The binder covers a helix on a PqqD family protein from Microbacterium, along with the loops at either end and the edges of the neighbouring helices. This surface mixes acidic side chains with alanines, a tyrosine and an arginine.

Target: MKRVRPSDQCAVIDDDGVVYVAPLPDGPILVLDGVSALIWQTVCDSQIDDAVAYVADATGQRPEDIAGHVDAFVTDLVRRGALVVDDHG

The starting binder is an antibody Fv: VH: EVQLVESGGGLVQPGRSLKLSCLASGSTSSLLSMKWIRQAPGKGLEWVASIFLRFSKTYYADTVKGRFTISRDNARNTLYLQMTSLRSEDTALYYCAATAIYNSYPVIDFWGPGTVVTVSS VL: EIVLTQSPTTMAASPGEKVTLNCLASSSVSYITWYQQKSGASPKLWIYGTSNLASGVPNRFSGSGSGTSYSLAISSMEAEDVATYYCLHKSYGARLTFGAGTKLELK

Computed backbone of the complex, before any changes:
Amino acid sequence: MKRVRPSDQCAVIDDDGVVYVAPLPDGPILVLDGVSALIWQTVCDSQIDDAVAYVADATGQRPEDIAGHVDAFVTDLVRRGALVVDDHG
Amino acid sequence: EVQLVESGGGLVQPGRSLKLSCLASGSTSSLLSMKWIRQAPGKGLEWVASIFLRFSKTYYADTVKGRFTISRDNARNTLYLQMTSLRSEDTALYYCAATAIYNSYPVIDFWGPGTVVTVSS
Amino acid sequence: EIVLTQSPTTMAASPGEKVTLNCLASSSVSYITWYQQKSGASPKLWIYGTSNLASGVPNRFSGSGSGTSYSLAISSMEAEDVATYYCLHKSYGARLTFGAGTKLELK
């Protein structure tokens, strides 16, 4: 799985379990809450090797079912410019 | 290998407070979360609270929400349960437990021996 | 809220008998985890993801099920299998629900 990080072109605020992602200098703010906030936090954390397990713990869903959702989330946010692929490995 | 040892249990009157501790040792860096799970005398297992170790995100059973606070001291490798407004139905053996990851499944695989809390007049 | 109903509440089996312990969920769940607890001891992970045996669990144990109906089976009862067995479901919001347990005794 390719590692991702927040785009330098966005400001990111984590407030009371909600993640706000704001394109700079202006633009519509992405609001990530619940499971979406957890996915963002886990995929962006370089110390976490298994984001699927964290999401499975929060949702009670099978890891096999979660993997597709995490991949779709990452793909969508890379396309939107909120995440960038860190392919330096 | 992870080892968990609870402490801080005792006899308290209803309405009072008590703070439980759980010292974790061994290979703790790979753990997903830690939990408090209790077992009333002669009864089954009941989940109380969970904390994710990376984000300190917390979850509580409805029966303890607003009264209990789970927290962790990373420097001391210690999990806490601050209990307030204690009731007789909180009487139980309180286990500290830790969640490992097996094939992306979160599984509670490490348990301490537990600490007894008795809430009685 | 999901309720897990374990049956029977208590079961006795002779050495060599096949044992089946049931866990019925009040609505469909994705998978069940099983724990073994011997008298005076902490619970031990026994089966996770419905059917995966935890490390050190003898091959005479198996887990199966889907939807609302799950079971733990022992192909041939042994004295060391005397314990209480709990099923566990994890739901949205990190809520954990245990069944009330099935106490397995030696006949």
């Amino acid at each position: 799985m390719k590692r991702v990080r927040p785009s330098d072109q966005c400001a990111v605020i984590d407030d009371d379990g909600v993640v706000y992602v704001a394109p700079l200098p202006d633009g519509p703010i992405l609001v990530l809450d619940g499971v979406s906030a957890l996915i963002w936090q886990t995929v962006c954390d370089s110390q976490i090797d298994d984001a699927v397990a964290y999401v499975a713990d929060a949702t009670g869903q099978r890891p096999e079912d979660i993997a597709g959702h995490v991949d779709a989330f990452v793909t969508d946010l890379v396309r939107r410019g909120a995440l960038v692929v860190d392919d330096h490995g | 290998e992870v080892q968990l040892v609870e402490s801080g249990g005792g006899l308290v009157q209803p309405g009072r407070s008590l703070k439980l501790s759980c010292l974790a040792s061994g290979s703790t860096s790979s753990l997903l979360s830690m939990k408090w799970i209790r077992q009333a005398p002669g009864k089954g297992l009941e989940w109380v609270a969970s904390i994710f170790l990376r984000f300190s995100k917390t979850y509580y059973a409805d029966t303890v929400k607003g009264r209990f606070t789970i927290s962790r001291d990373n420097a001391r490798n210690t999990l806490y349960l601050q209990m307030t407004s204690l009731r007789s139905e909180d009487t139980a053996l309180y286990y500290c437990a830790a969640t490992a990851i097996y094939n992306s499944y979160p599984v509670i695989d490490f348990w301490g021996p537990g600490t007894v809390v008795t809430v009685s007049s | 809220e999901i309720v897990l109903t374990q049956s029977p509440t208590t079961m006795a089996a002779s050495p060599g008998e096949k044992v089946t312990l049931n866990c019925l969920a009040s609505s469909s769940v994705s998978y069940i985890t099983w724990y073994q607890q011997k008298s005076g001891a902490s619970p031990k992970l026994w089966i996770y993801g419905t059917s995966n045996l935890a490390s050190g669990v003898p091959n005479r144990f198996s887990g199966s099920g889907s939807g609302t109906s799950y079971s733990l089976a022992i192909s041939s009862m042994e004295a060391e299998d005397v314990a209480t067995y709990y099923c566990l479901h994890k739901s949205y919001g990190a809520r954990l629900t245990f069944g009330a347990g099935t106490k397995l005794e030696l006949k």

All structures and binding outcomes here come from computation, and none has been measured. Numbering is sequential along each chain. Binder residues are marked heavy or light, and all others belong to the target. Each design is built on the best one so far, called the parent.

## Design 1: heavy Y59N and N103D, light Y92R

Heavy Tyr59 has no steady contact, heavy Asn103 grazes target Pro63, and light Tyr92 makes a backbone-to-backbone hydrogen bond with target Thr59. With these edits, predicted binding drops. Light Arg92 keeps the bond and neither new heavy residue engages the target, so the contacts don't explain the loss.

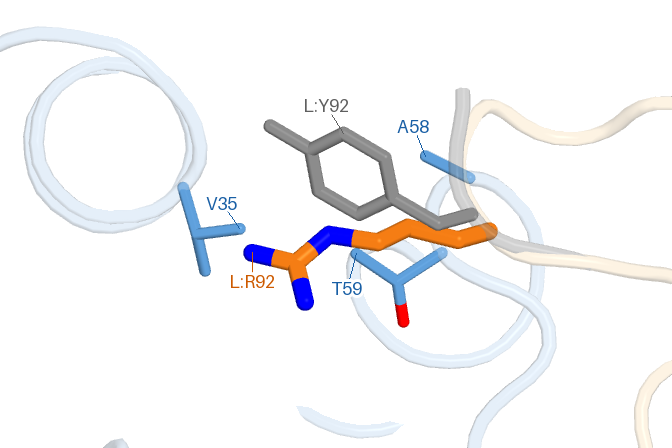
Light Y92R near Ala58 and Thr59, with the old side chain gray, the new one orange and target residues blue. In every panel, a dashed line is a polar contact in that particular model; the text goes by what most predictions agree on, which may be fewer bonds.

## Design 2: heavy R54I, F55Y and Y105F

Heavy Arg54 forms a salt bridge with Asp45, heavy Phe55 lies against a patch including Leu38, Ile48 and Tyr54, and heavy Tyr105 hydrogen-bonds to Arg62 and Glu64. Next to the parent, this variant is predicted to bind far worse. It has no reliable pose. Losing the arginine's charge and the tyrosine's hydroxyl could both hurt, but the edits can't be separated.

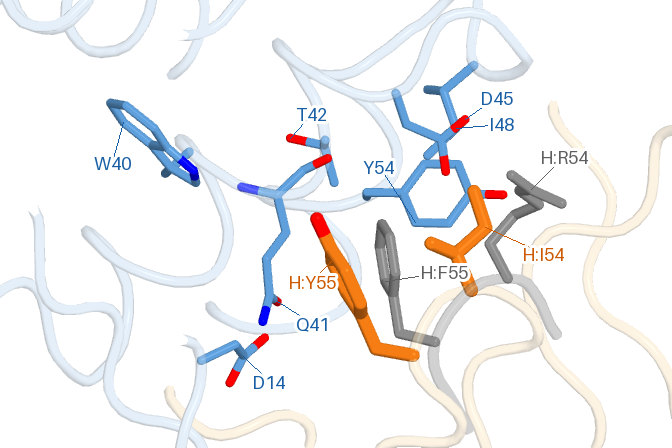
Heavy R54I and F55Y overlaid on the parent's pose, near Asp45, Ile48 and Tyr54.

## Design 3: heavy F55T and S104G

Heavy Phe55 covers the patch around Ile48, while heavy Ser104 hydrogen-bonds to Asp50 and rests against Pro63. After these edits, the complex is expected to form less readily. Its geometry is uncertain. Glycine has no hydroxyl to offer Asp50 and may loosen the loop, though the threonine could also contribute.

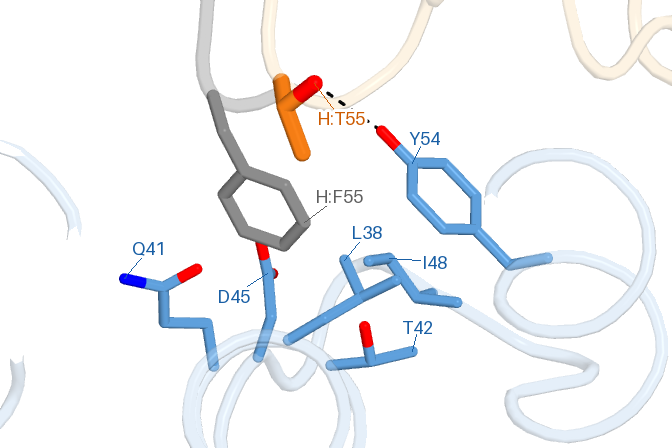
Heavy F55T with Leu38, Ile48 and Tyr54.

## Design 4: heavy K35N and P106Y, light S30N

Heavy Lys35 just reaches Asp57, heavy Pro106 sits against Ala56 and Asp57, and light Ser30 hydrogen-bonds to Gln61 and, through backbone, Arg62. Relative to the parent, the edits seem to strongly disfavor the modelled complex. No dependable pose emerges. One plausible cause is that tyrosine won't fit where the compact proline meets the helix.

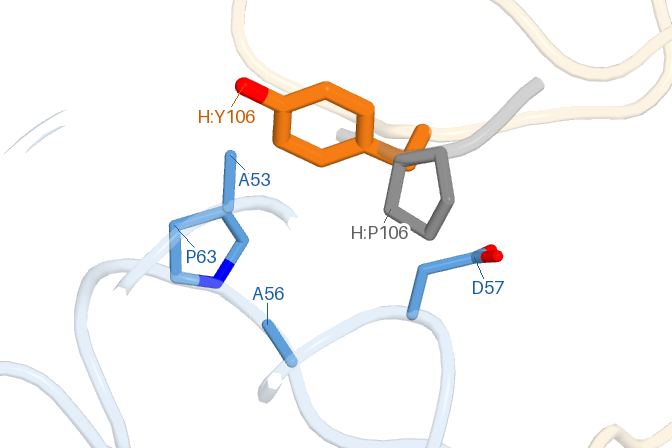
Heavy P106Y with Ala53, Ala56 and Asp57.

## Design 5: heavy L31V and S104F

Heavy Leu31 only brushes Tyr54, and heavy Ser104 bonds to Asp50. Given this pair, computed binding falls. Heavy Val31 has no lasting contact, and heavy Phe104 merely skims Pro63. The missing hydrogen bond is the likelier cost, since a phenyl ring is a poor partner for a carboxylate.

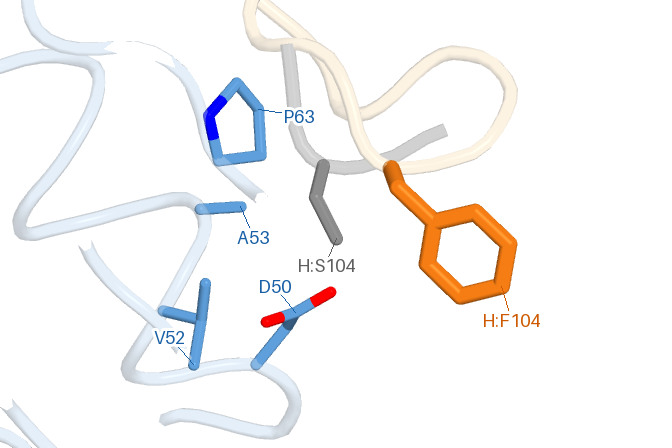
Heavy S104F with Asp50 and Pro63.

## Design 6: light K90R and A94S

Light Lys90 forms a salt bridge with Asp57 and touches Gly60, while light Ala94 bonds backbone to backbone with Ala58. The variant is predicted to bind about as well as the parent, which stays. Both interactions survive, probably because arginine keeps the positive charge and a main-chain bond needs no particular side chain.

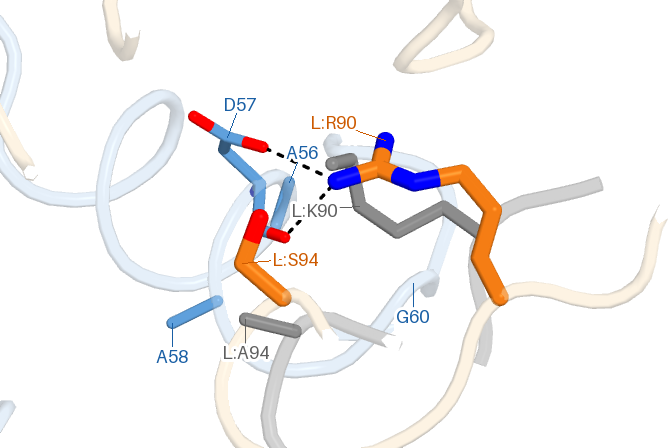
Light K90R and A94S with Asp57, Ala58 and Gly60.

## Design 7: heavy F52T, light Y92R

Heavy Phe52 leans on Asp57, and light Tyr92 pairs with the backbone of Thr59. With these edits, the modelled complex forms far less readily. Its contacts can't be trusted. Light Arg92 kept its backbone bond in design 1, so suspicion falls mainly on losing the phenyl ring, whose surface threonine cannot match.

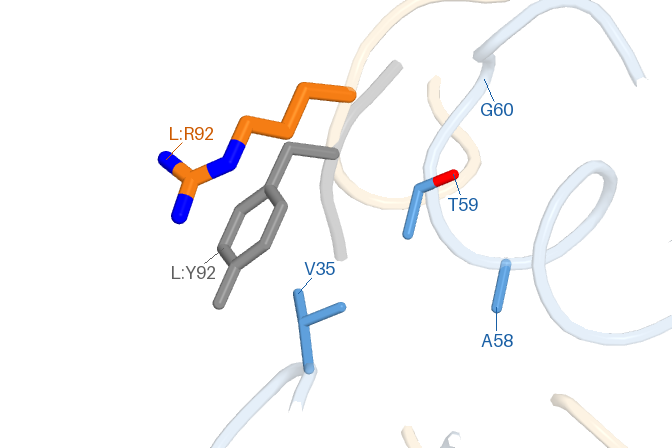
Light Y92R with Ala58, Thr59 and Gly60.

## Design 8: heavy L31V and S104D, light T50K

Heavy Leu31 and light Thr50 make glancing contact with Tyr54 and Arg62 respectively, and heavy Ser104 bonds to Asp50. These edits are predicted to disfavor complex formation. The pose is unresolved, but repulsion is a reasonable guess: they would put an acid beside Asp50 and a base near Arg62.

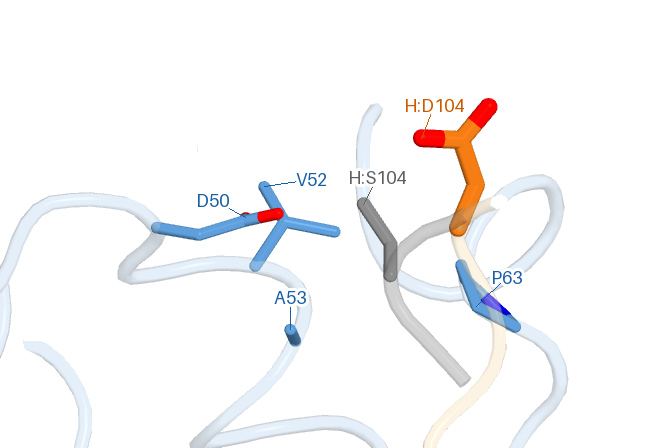
Heavy S104D with Asp50, Val52 and Pro63.

## Design 9: light Y92L and G93R

Light Tyr92 and light Gly93 make main-chain bonds with Thr59 and Ala58 respectively. Predicted binding stays about level, and the parent is kept. Light Leu92 now rests on Thr59 and Gln61, while light Arg93 hardly reaches Ala58. Among other shifts, heavy Arg54 loses its salt bridge and heavy Ser104 gains a hydrogen bond to Glu64, so gains and losses may cancel.

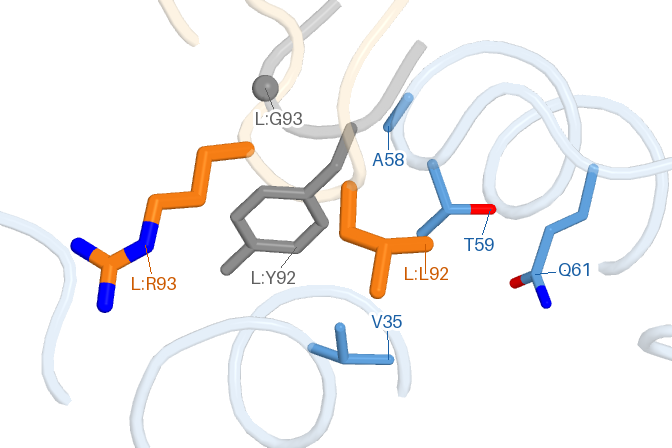
Light Y92L and G93R with Ala58, Thr59 and Gln61.

## Design 10: heavy F55D and I101P, light S30N

Heavy Phe55 covers the Ile48 patch, heavy Ile101 contacts Asp50 and Ala53, and light Ser30 bonds to Gln61 and Arg62. This variant is predicted to bind better than the parent, and all three edits carry forward.

Heavy Asp55 only grazes Tyr54, so the aromatic packing appears dispensable here. Heavy Pro101 keeps the isoleucine's contacts and may stiffen CDR-H3. Light Asn30 bonds to the backbone of Gly60 in place of Gln61 and retains the Arg62 bond, while heavy Tyr105 loses its own bond to Arg62. No single edit can be credited.

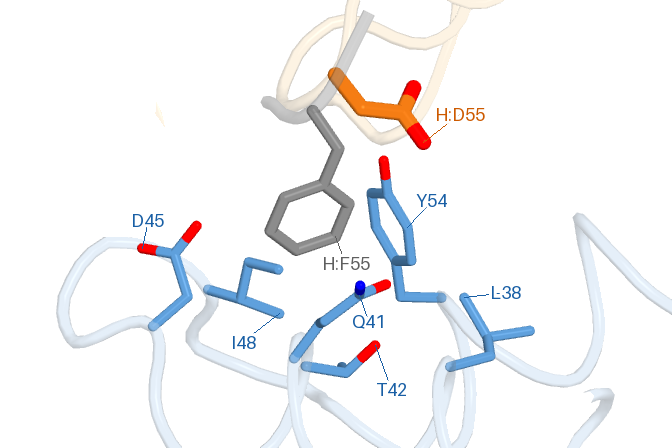
Heavy F55D with Leu38, Ile48 and Tyr54.

## Design 11: heavy T99P and S104G, light Y31L

Heavy Thr99 brushes Asp57, heavy Ser104 bonds to Asp50, and light Tyr31 lies against Arg62. Upon these edits, the complex is expected to form far less readily. There is no clear pose to inspect. Losing the serine hydroxyl again accompanies a drop, though the proline could distort the loop and leucine lacks the aromatic face that suits arginine.

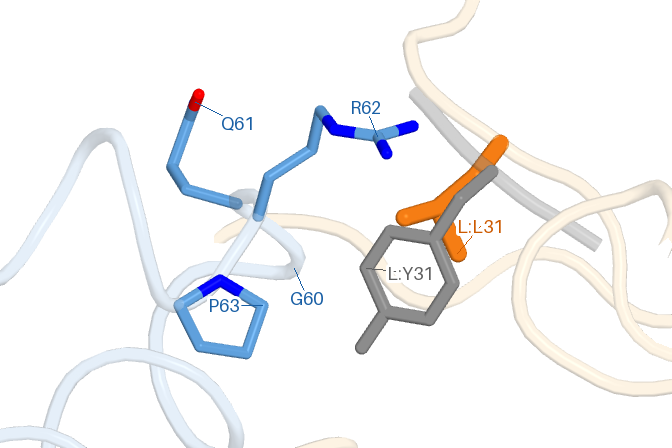
Light Y31L with Arg62 and Pro63.

## Design 12: heavy L31I, light K90Y

Heavy Leu31 has no stable contact in this parent, and light Lys90 pairs with Asp57. The edits seem to leave predicted complex formation about unchanged, and neither is kept. Heavy Ile31 stays out of contact, and light Tyr90 only skims Asp57 and Gly60. New contacts, including heavy Thr99 on Asp57 and a backbone bond from heavy Arg54 to Tyr54, may offset the lost salt bridge.

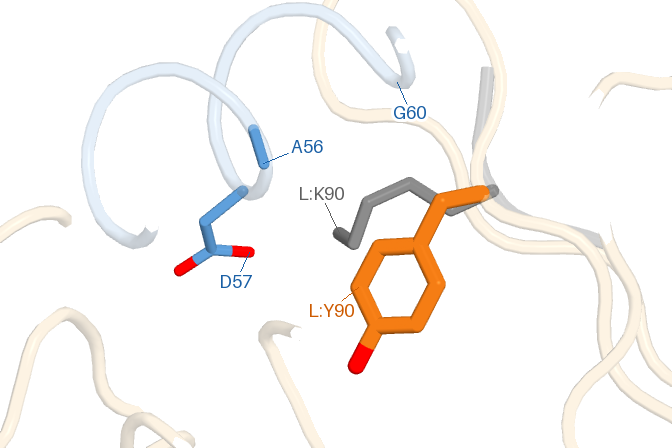
Light K90Y with Asp57 and Gly60.

## Design 13: heavy S33T and P101F

Heavy Ser33 hydrogen-bonds to Asp57, and heavy Pro101 fits against Asp50 and Ala53. With this pair, computed binding drops sharply. The binder's placement is unreliable. Since isoleucine and proline both fit at heavy 101, a phenyl ring may simply be too large so close to the helix.

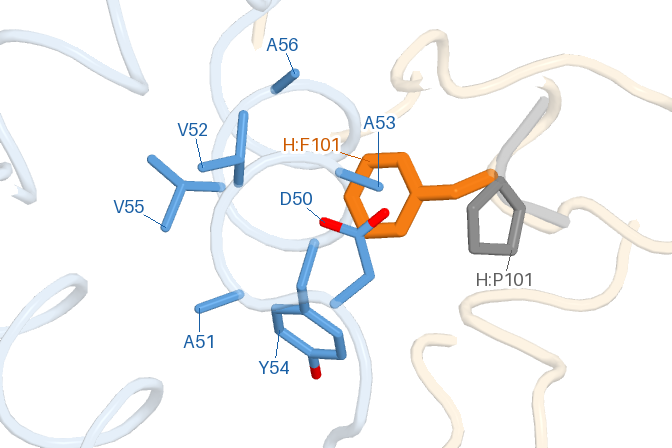
Heavy P101F overlaid on the parent's pose, near Asp50 and Ala53.

## Design 14: light K90R and A94S

The edits of design 6 return on the newer parent, where light Lys90 still pairs with Asp57 but light Ala94 only brushes Asp57 and Ala58. The variant is predicted to bind better, and it becomes the parent. Light Arg90 and light Ser94 make essentially the same contacts as the residues they replace, leaving the gain unexplained. The pair's effect apparently depends on its background.

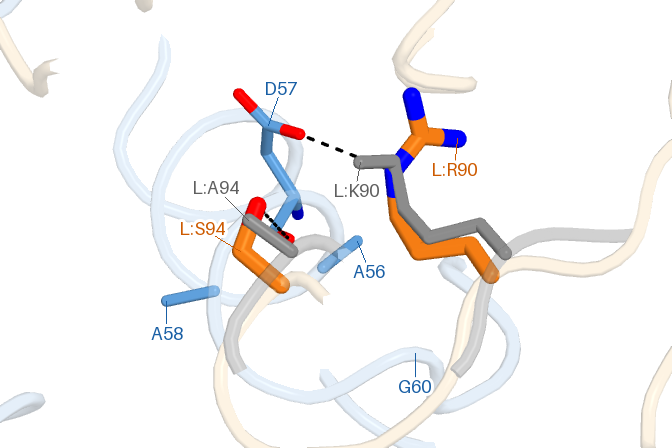
Light K90R and A94S with Asp57, Ala58 and Gly60.

## Design 15: heavy P106Y, light Y31R

Heavy Pro106 rests on Ala56 and Asp57, and light Tyr31 on Arg62. After these edits, the modelled complex forms much less readily. No pose is convincing. Tyrosine at heavy 106 may crowd the helix, as suspected in design 4, and light Arg31 would face another positive charge.

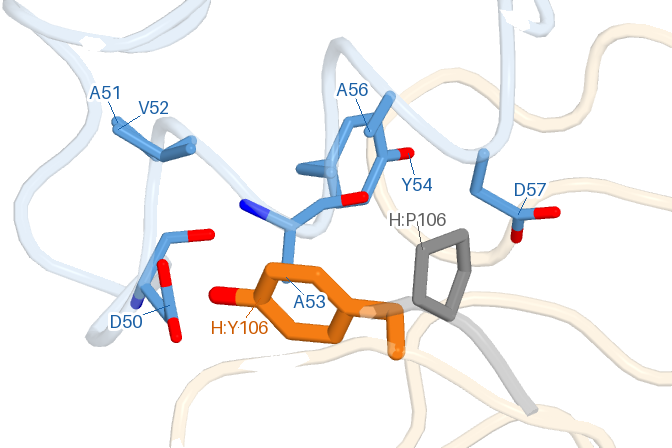
Heavy P106Y overlaid on the parent's pose, near Ala53, Ala56 and Asp57.

## Design 16: heavy L32I and S33T

Heavy Leu32 lies across Ala53, Tyr54 and Asp57, and heavy Ser33 bonds to Asp57. Relative to the parent, these edits are predicted to favor complex formation, and both carry forward.

The new residues keep those contacts. Light Tyr31 gains Pro63, while heavy Lys35 loses a salt bridge to Asp57 and light Arg90 leaves Gly60. The contacts offer no clear explanation, though two beta-branched side chains might steady CDR-H1. Heavy S33T is tolerated here, which points to heavy P101F as the trouble in design 13.

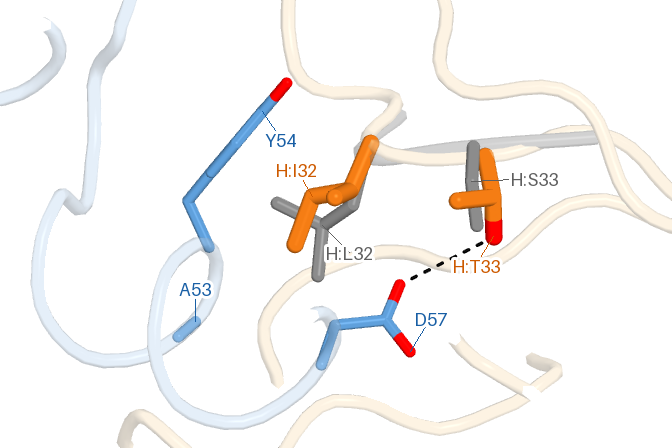
Heavy L32I and S33T with Ala53, Tyr54 and Asp57.

## Design 17: heavy M34L, light Y92S

Heavy Met34 makes no steady contact, and light Tyr92 now only grazes Ala58, Thr59 and Gly60. Predicted binding holds about level, so the parent stays. Heavy Leu34 remains off the target, light Ser92 settles against Thr59, and light Ser94 loses its packing on Asp57, plausibly an even trade.

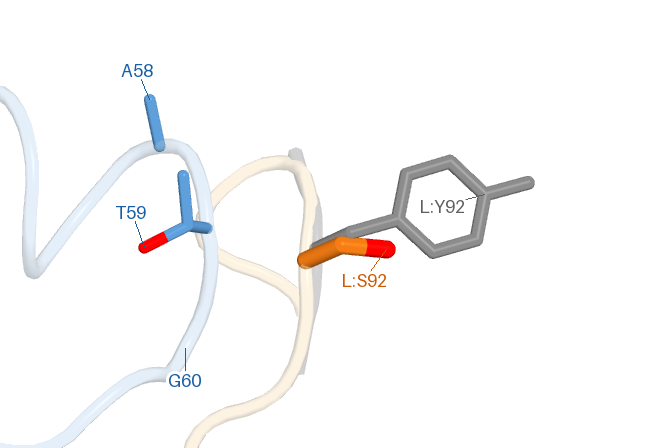
Light Y92S with Ala58, Thr59 and Gly60.

## What the target wants

The best overall is design 16, predicted to bind far better than the start, with a confidently modelled interface. It carries heavy L32I, S33T, F55D and I101P, plus light S30N, K90R and A94S.

Its sequence is: VH: EVQLVESGGGLVQPGRSLKLSCLASGSTSSLITMKWIRQAPGKGLEWVASIFLRDSKTYYADTVKGRFTISRDNARNTLYLQMTSLRSEDTALYYCAATAPYNSYPVIDFWGPGTVVTVSS VL: EIVLTQSPTTMAASPGEKVTLNCLASSSVNYITWYQQKSGASPKLWIYGTSNLASGVPNRFSGSGSGTSYSLAISSMEAEDVATYYCLHRSYGSRLTFGAGTKLELK

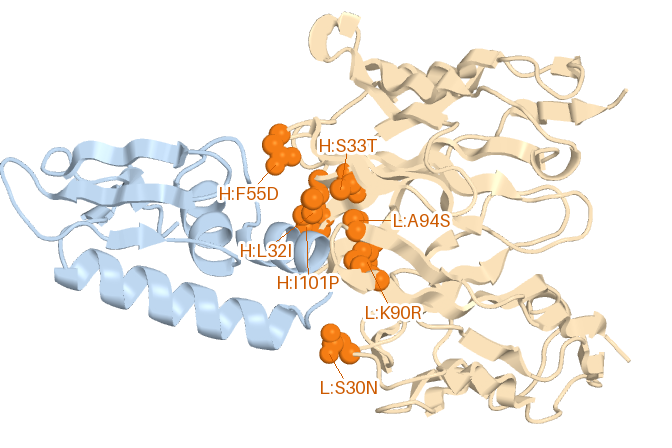
The final complex, with the target pale blue, the binder pale orange and side chains that differ from the start as orange spheres.

The predictions favor surrounding Asp57 with polar partners: hydroxyls at heavy 33 and light 94, and arginine at light 90, although that salt bridge can apparently be offset. Along the helix, they favor a branched aliphatic residue at heavy 32, an aromatic ring at heavy 52, and compact prolines at heavy 101 and 106, facing Ala53 and Ala56.

Toward the edges, the favored design pairs heavy Arg54 with Asp45, heavy Ser104 with Asp50 and heavy Tyr105 with Glu64. Light Tyr31 covers Arg62, while light Asn30 and light Gly93 bond to the target's backbone. Heavy 55 and light 92 appear more accommodating.

The predictions argue against large aromatics at heavy 101 or 106, replacing heavy Ser104, removing the rings at heavy 52 or light 31, and placing like charges beside Asp50 or Arg62. Every design combines edits, so these preferences are inferred from patterns rather than isolated effects.